# Side-chain swaps in a minibinder for a molybdopterin synthase subunit

The target was the sulfur carrier subunit of a bacterial molybdopterin synthase, a small protein that supplies sulfur for making the molybdenum cofactor. The site combined several strands and loops with one helix residue, and the binder was a 72-residue helical miniprotein.

Target sequence: MRVTVRLFARLREIAGAETLVRELPPGTTAGGLWEDLARDFPDLVAYRDAVSTAVNEEYARRDAALAEGDEIAFLPPVSGG

Starting binder sequence: PPSSDVQIMHRLFVRNRDNFADVAPEMMEEALGILDKSELRDFHALLAREFKHTDNQAIIDFIDRLREIIAQ

Predicted starting complex, target first:
């Protein structure tokens, strides 16, 4: 399945992109997507417990299963605050 | 027109307005982390205009808090 990832703030800088397209196995969760990105961009690991996840503009848990064409946003909080 | 980051944050706000008290602290942290000061002004202006007559206290408090931070 193919999904679009939107990155913001420091996450955008780490990945060098505002938007990424990922091809994922069926049944991959939002948390699984994060870990897939962290393999390519290890500096993301520091944000794993701080980011919120939105799927199609609704807050979602990390165990939410993703579907074809989903848009996932990883939303970091203010740094140090 | 507002930036794409402002537009995304605005849509997230609107989609969660009915349970806003539950998400308000998280959304404030994200807005402050994602939006620069110019973008925060744009976000505040959209919300203040759209929710001018709201009686939802969590929304009122969020908009007031944005104004305070922007004035800083």
């Amino acid at each position: 399945m193919r999904v679009t990832v939107r990155l913001f703030a420091r996450l955008r800088e780490i990945a060098g992109a505002e938007t990424l397209v990922r091809e994922l196995p069926p049944g991959t969760t939002a948390g699984g997507l994060w870990e897939d990105l962290a393999r390519d961009f290890p500096d993301l690991v520091a944000y794993r417990d701080a980011v919120s996840t939105a799927v199609n503009e609704e807050y979602a848990r990390r165990d939410a299963a993703l579907a074809e064409g989903d848009e996932i946003a990883f939303l970091p909080p203010v740094s140090g605050g | 027109p507002p930036s794409s980051d402002v537009q995304i944050m605005h849509r997230l706000f609107v989609r969660n307005r009915d349970n806003f008290a539950d998400v308000a602290p998280e959304m404030m942290e994200e807005a402050l982390g994602i939006l620069d000061k110019s973008e925060l002004r744009d976000f505040h202006a959209l919300l203040a205009r759209e929710f001018k007559h709201t009686d939802n206290q969590a929304i009122i408090d969020f908009i007031d808090r944005l104004r305070e931070i922007i004035a800083q």

The target offered nonpolar surface at F8, Y59 and the stretch from L75 to V78, alongside polar S52, basic R12 and the acidic pair E57 and E58. The binder's first helix ran from target F8 and R12 toward the acidic pair, while its second lay along target Y59 and the stretch ending at V78.

The structures and binding changes described here all came from a computational model, and none was measured. Each candidate was made from and compared with the working design, meaning the best sequence up to that point.

## G33A+F43W

Modelling G33A+F43W suggested poorer binding to the target. Binder G33, in the second helix, had only grazed target A9, P77 and V78. Alanine rested against V78, but binder E29 lost its contact with target P77, and binder L32 its contact with V78. Position 43, in the third helix, made no consistent target contact with either side chain. The added methyl at 33 may have crowded the target loop, though the swaps were not tested separately. Neither was kept.

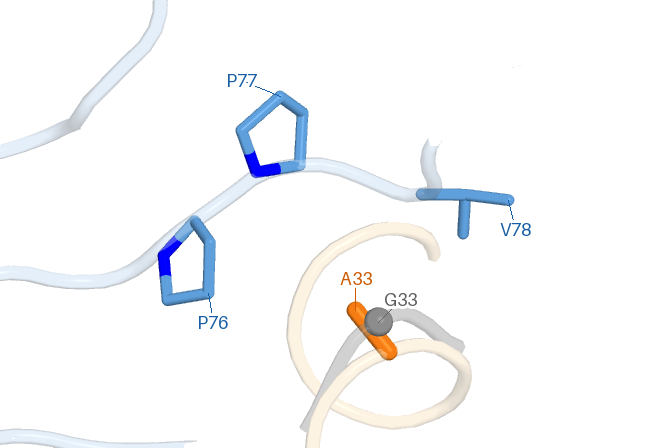
Binder swap G33A beside target P76, P77 and V78, with the old side chain in gray, the new one in orange and target residues in blue. Only one of the repeated predictions is pictured each time, with dashes for its possible hydrogen bonds; the description keeps to bonds found in a majority of the models.

## R15E

The predicted affinity of the R15E variant came out far behind that of the working design. From the first helix, binder R15 had lain against target E57 and E58 and formed a salt bridge with E58. With glutamate there, the model could not place the binder reliably. Trading an attraction for a negative charge beside two acids was the likely cause, and arginine stayed.

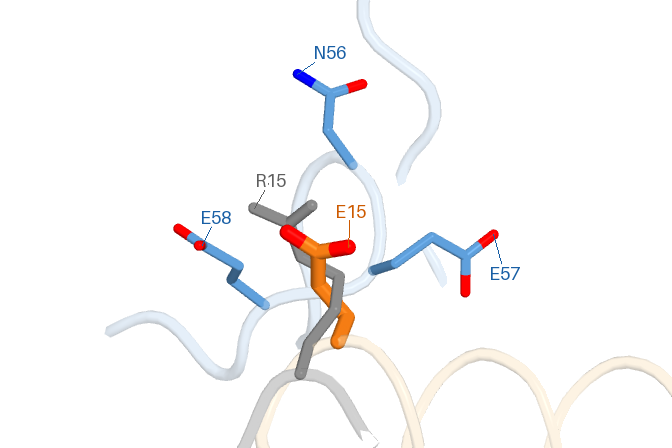
Binder swap R15E with target N56, E57 and E58.

## E30F

E30F gave a binder predicted to be much looser than the working design. Binder E30, in the second helix, had hydrogen-bonded to target S52 and Y59 while touching Y59 and L75. The phenylalanine candidate had no dependable bound structure. Its ring could not replace those bonds to the two hydroxyls and may also have been too bulky, so glutamate remained.

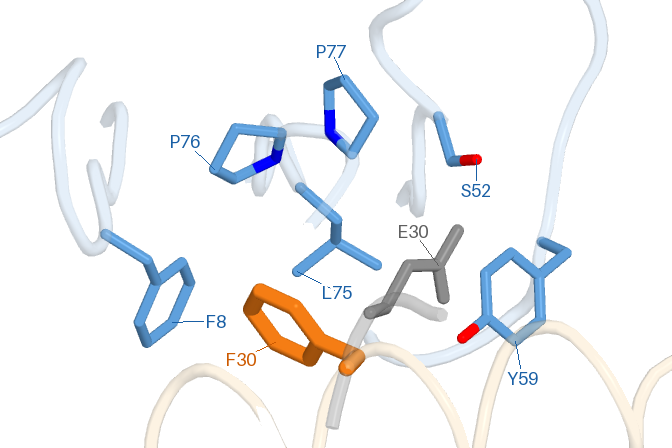
Binder swap E30F among target F8, S52, Y59, L75, P76 and P77.

## R15Y+G33V

The R15Y+G33V candidate was expected to associate with the target far less readily than the working design, and its placement was too uncertain to read contacts from. Tyrosine removed the charge that had paired with target E58, while valine added a branched side chain close to target P77 and V78. Either could have done the damage, and both were dropped.

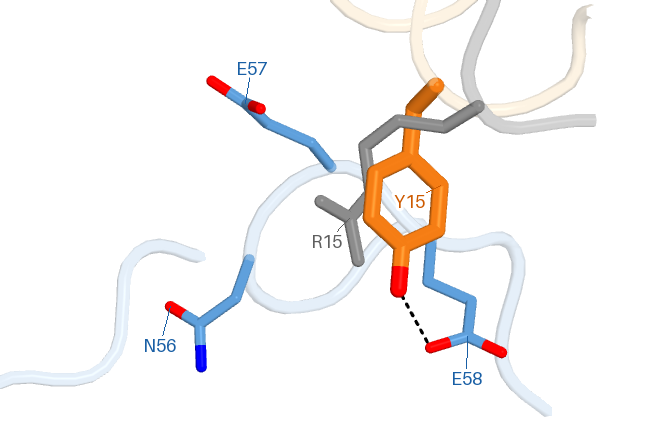
Binder swap R15Y near target N56, E57 and E58.

## E30I+L32M

For this binder, E30I+L32M hindered predicted binding. Isoleucine preserved the contacts with target Y59 and L75 but gave up the hydrogen bonds to S52 and Y59, and binder I34 lost touch with target L75. Methionine at 32, also in the second helix, met target V78 just as leucine had. The contacts therefore pointed toward position 30, without proving it responsible. The pair was set aside.

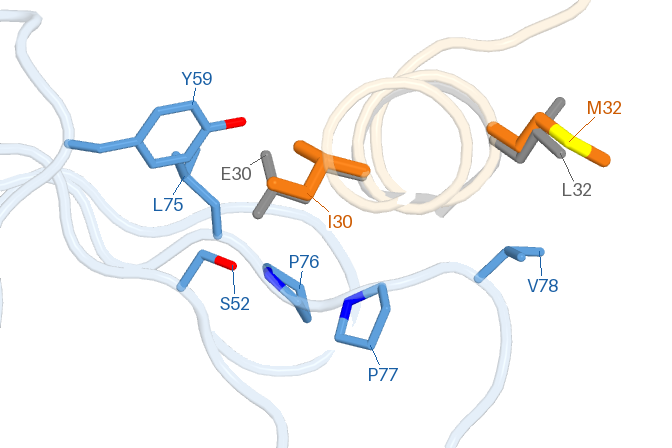
Binder swaps E30I+L32M with target S52, Y59, L75, P76, P77 and V78.

## E30N

The calculation for E30N suggested much better binding to the target. Asparagine retained the hydrogen bonds to target S52 and Y59 and the contact with L75. It no longer leaned on Y59, but it added hydrogen bonds to the backbone of target L75 and P76. Elsewhere, binder N16 exchanged its contact with target Y59 for a hydrogen bond to the E57 backbone, and binder E29 gained one to the backbone of target V78.

A glutamate carboxylate can only accept hydrogen bonds, whereas the amide of the shorter asparagine can also donate them. That probably suited a spot lined with both hydroxyls and backbone groups. E30N became part of the working design.

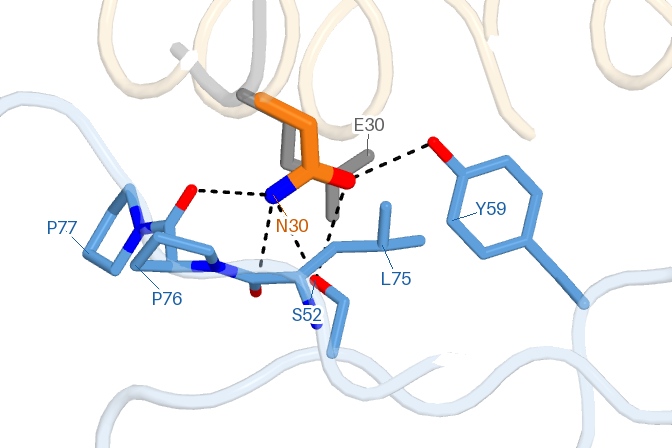
Binder swap E30N with target S52, Y59, L75, P76 and P77.

## L12A

Set against the new working design, L12A came out behind in computed affinity. Binder L12, in the first helix, had nestled against target E57 and Y59, whereas alanine only just reached E57. The smaller side chain presumably left that surface poorly covered, and leucine was retained.

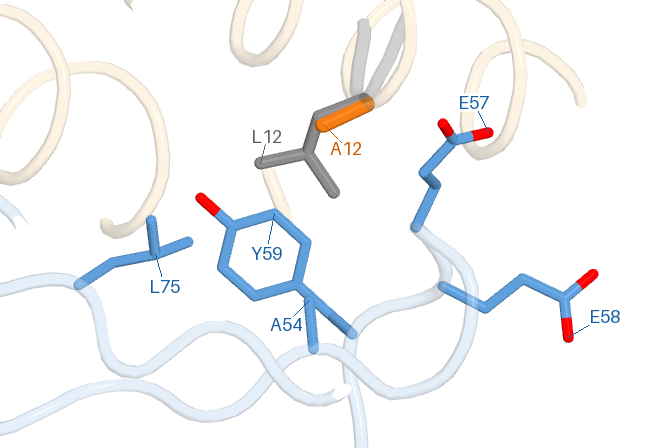
Binder swap L12A facing target A54, E57, E58, Y59 and L75.

## L12N

With L12N, the modelled binder was far looser than the working design. No trustworthy bound arrangement emerged to compare with leucine's contacts at target E57 and Y59. Asparagine is nearer to leucine in size than alanine is, yet it fared worse, suggesting that this position needed nonpolar character as well as reach. The swap was not kept.

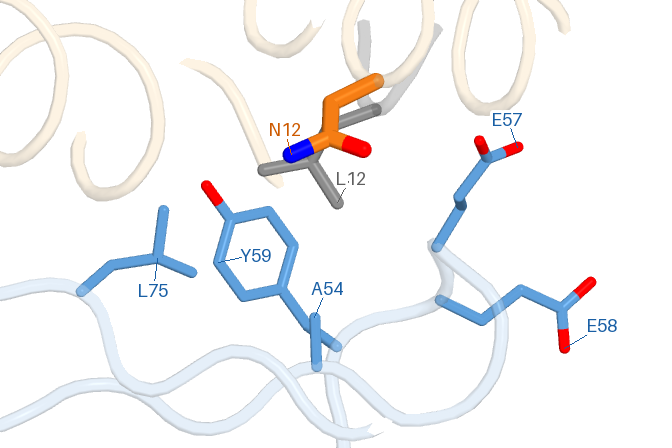
Binder swap L12N facing target A54, E57, E58, Y59 and L75.

## S4H+G33I

The S4H+G33I candidate was predicted to associate much less readily than the working design. Position 4, in the first helix, only brushed target E18 before and after. Isoleucine at 33 pressed against target P76, P77 and V78, where glycine had made faint contact, and binder E29 lost its hydrogen bonds to the V78 backbone. As in the alanine candidate, bulk at 33 may have disturbed a neighbor's hold on the loop. Both swaps were discarded.

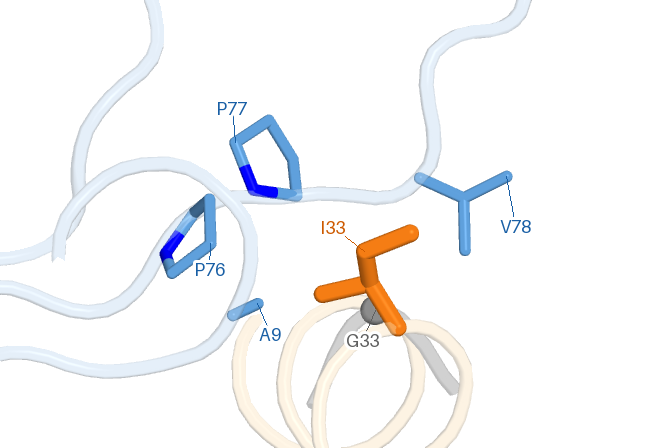
Binder swap G33I beside target A9, P76, P77 and V78.

## N16S+E29S

N16S+E29S helped binding in the prediction. Serine at 16, in the first helix, gave up asparagine's hydrogen bond to the target E57 backbone and merely skimmed Y59. Serine at 29, in the second helix, lost glutamate's contact with target P77 but kept the hydrogen bonds to the V78 backbone. Binder L12 regained a contact with target E58 that it had made in the starting design.

These mixed changes did not clearly explain the gain, and neither serine could be credited alone. Both joined N30 in the working design.

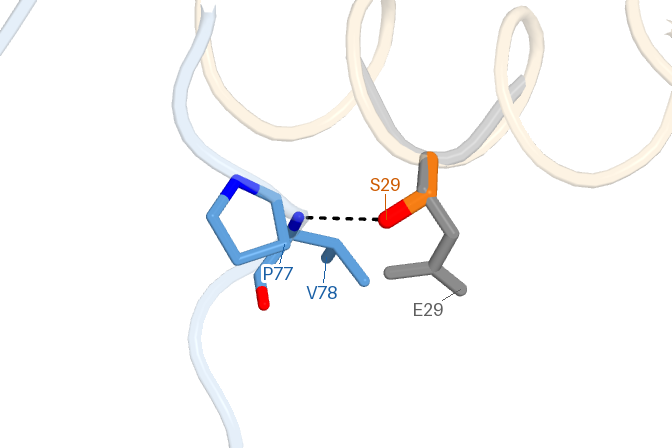
Binder swap E29S next to target P77 and V78.

## R11H

Evaluating R11H in the model suggested essentially unchanged binding. Binder R11, in the first helix, had formed a salt bridge with target E57. Histidine stayed against the same residue and hydrogen-bonded to it instead. A polar partner apparently sufficed here, but with no clear gain the working design kept arginine.

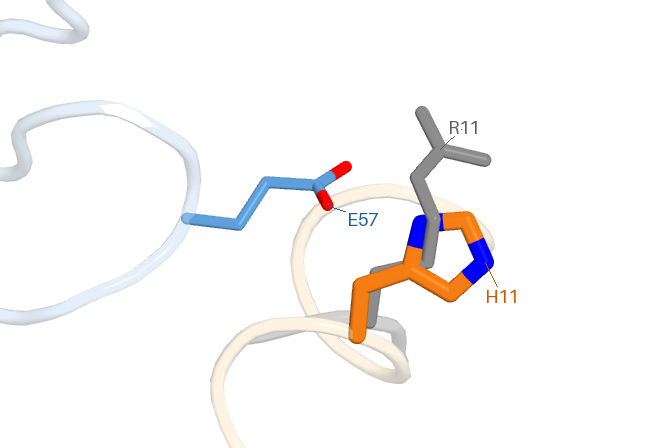
Binder swap R11H with target E57.

## N30V

The expected affinity of N30V fell far behind that of the working design. Valine still touched target L75, but the hydrogen bonds to S52, Y59 and the backbone of L75 and P76 all disappeared. Binder I34 also lost contact with target L75. Because valine is similar in size to asparagine, this single swap argued that the polar amide was what mattered. N30 stayed.

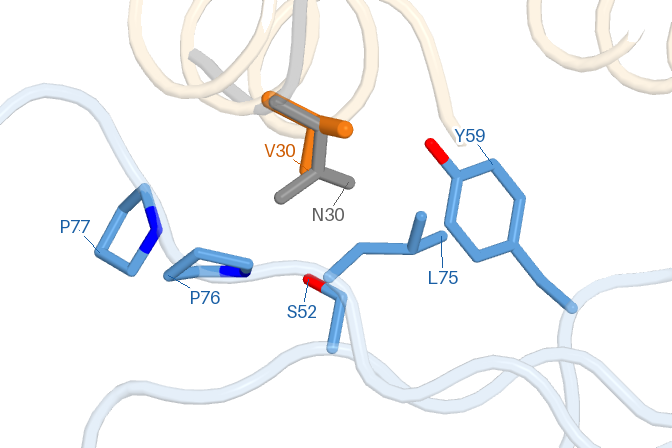
Binder swap N30V with target S52, Y59, L75, P76 and P77.

## D55S

D55S produced a binder computed to be about as tight as the working design. Position 55 sat in a binder loop and had no lasting contact with the target as either aspartate or serine, which fitted the lack of effect. The swap was not carried forward.

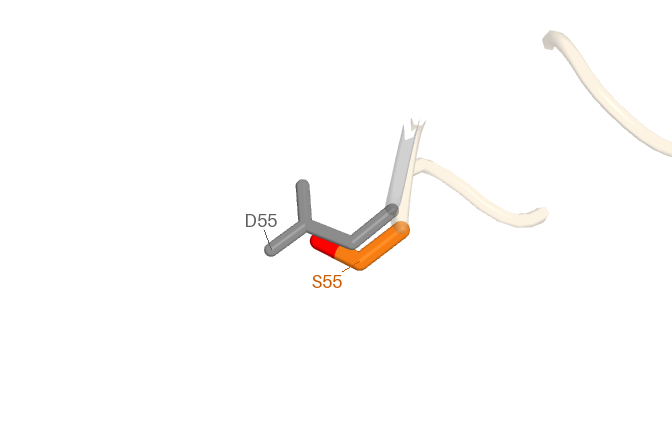
Binder swap D55S, with no target residue near enough to be drawn.

## M27Y+N30A

In the model, M27Y+N30A associated far less readily than the working design, and the binder's position on the target was unresolved. Binder M27, in the second helix, had rested on target Y59, while N30 had supplied hydrogen bonds that an alanine side chain cannot make. Losing the amide was a plausible cause, although the tyrosine may have contributed. Neither swap was adopted.

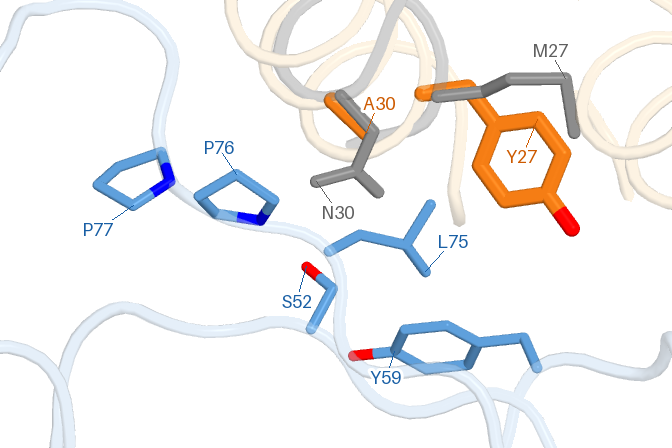
Binder swaps M27Y+N30A with target S52, Y59, L75, P76 and P77.

## S16V+S29W

For this binder, S16V+S29W greatly hindered predicted binding. Valine at 16 made only glancing contact with target Y59, as serine had. Tryptophan at 29 preserved the backbone-to-backbone hydrogen bond with target V78 but lost the one made by the serine side chain. Binder R15 also stopped lying against target E58. A large ring may have fitted poorly beside the loop, but the swaps' effects could not be separated. Both serines remained.

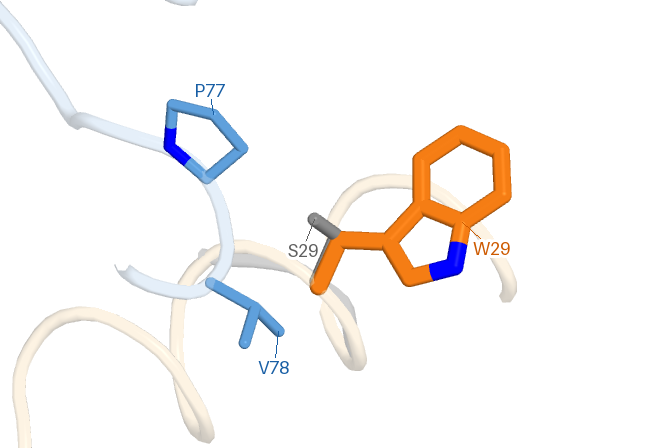
Binder swap S29W next to target P77 and V78.

## E26Y+N30I

Modelling E26Y+N30I suggested much poorer binding and yielded no reliable complex. Binder E26, in the second helix, had hydrogen-bonded to target S52 and touched both S52 and Y59. Tyrosine put a bulky ring there, while isoleucine removed the amide at 30. The result matched those of the other candidates with a nonpolar residue at 30, though it left tyrosine's role open. The working design was unchanged.

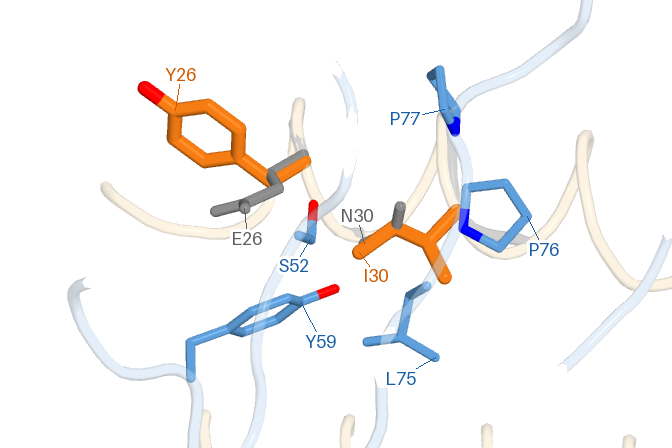
Binder swaps E26Y+N30I, overlaid on the working design's pose, with target S52, Y59, L75, P76 and P77.

## D5Q+I8W

The predicted affinity of D5Q+I8W came out roughly even with the working design. In the first helix, glutamine at 5 kept aspartate's contact with target F8 and replaced its salt bridge to target R12 with a hydrogen bond. Binder I8 had touched target F8, whereas tryptophan spread across target R6, F8, E57, A73 and L75. The wider footprint brought no net benefit, perhaps because the swaps offset each other or because neither mattered much. They were not retained.

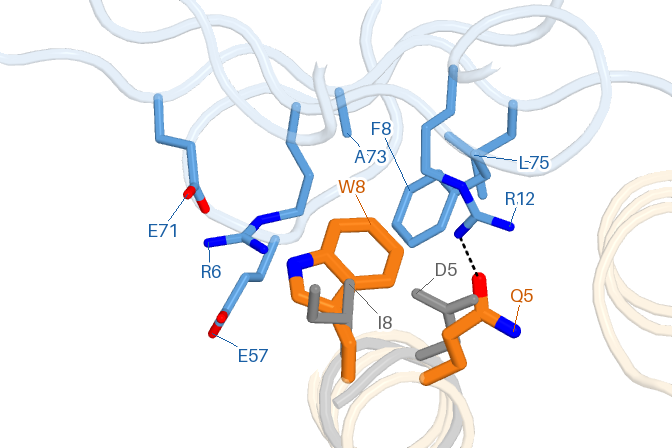
Binder swaps D5Q+I8W with target R6, F8, R12, E57, E71, A73 and L75.

## M9L+E26M

M9L+E26M gave a binder expected to be about as tight as the working design. Position 9, in the first helix, scarcely reached target L75 with either side chain. Methionine at 26 lost the hydrogen bond to target S52 but still lay against S52 and Y59, suggesting that this bond was dispensable. The pair was not taken forward.

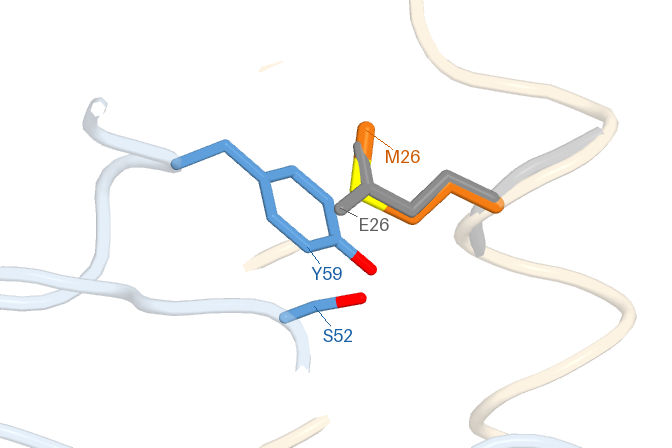
Binder swap E26M beside target S52 and Y59.

## E26M+M27F

The E26M+M27F candidate was predicted to associate about as readily as the working design. Methionine at 26 again covered target S52 and Y59 without the hydrogen bond, and phenylalanine at 27 took over the contact with Y59. This part of the interface seemed to accept more than one way of covering the tyrosine. The working design stayed as it was.

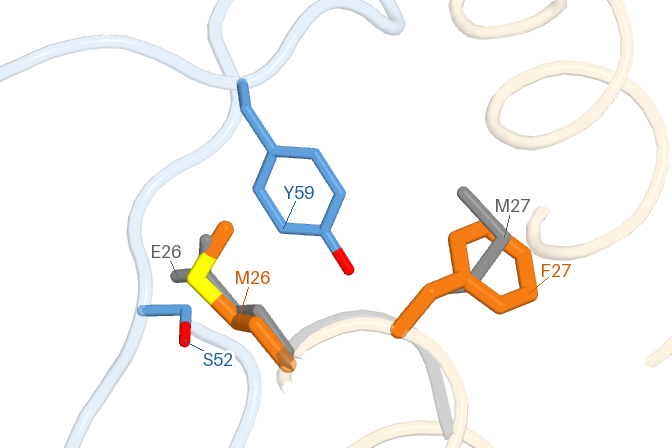
Binder swaps E26M+M27F beside target S52 and Y59.

## The final design and what the target favored

The best design in the series carried N16S+E29S+E30N. Its predicted binding was far better than that of the starting sequence, and its interface was modelled with confidence.

Final binder sequence: PPSSDVQIMHRLFVRSRDNFADVAPEMMSNALGILDKSELRDFHALLAREFKHTDNQAIIDFIDRLREIIAQ

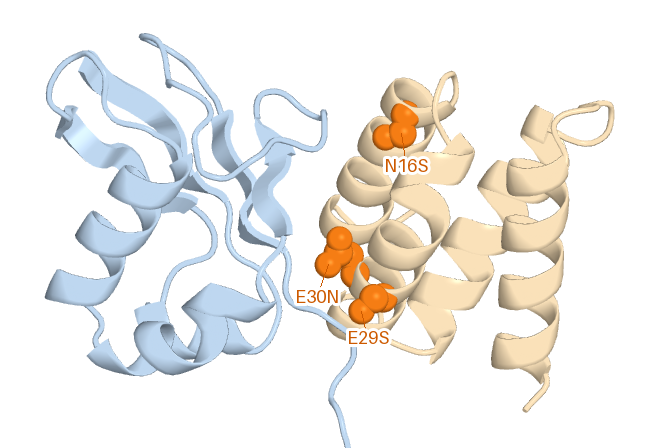
The whole final complex, with the target in pale blue, the binder in pale orange and the side chains changed by N16S+E29S+E30N as orange spheres.

Above all, the predictions favored asparagine at binder position 30, where a compact amide could bond to target S52, Y59 and the backbone of L75 and P76. Nearby, they favored glycine at 33 and a residue at 29 able to hydrogen-bond to the target V78 backbone, with serine doing best when accompanied by serine at 16. Binder V23, M27, L32 and I34 provided the surrounding nonpolar contacts. On the first helix, the preferred residues were a hydrophobic leucine at 12, against target E57 through Y59, and a positive arginine at 15, paired with target E58.

Binder positions 5, 8, 9, 11, 26, 27 and 55 tolerated certain alternatives, mostly tested in pairs, without any clear gain. The changes to avoid were a nonpolar residue at 30, a small or polar one at 12, and an acid at 15. Paired swaps also cast doubt on added bulk at 33 and tryptophan at 29. Extra contact alone did not improve predicted binding, which appeared to depend more on matching the target's hydroxyls and exposed backbone while leaving room for its loop.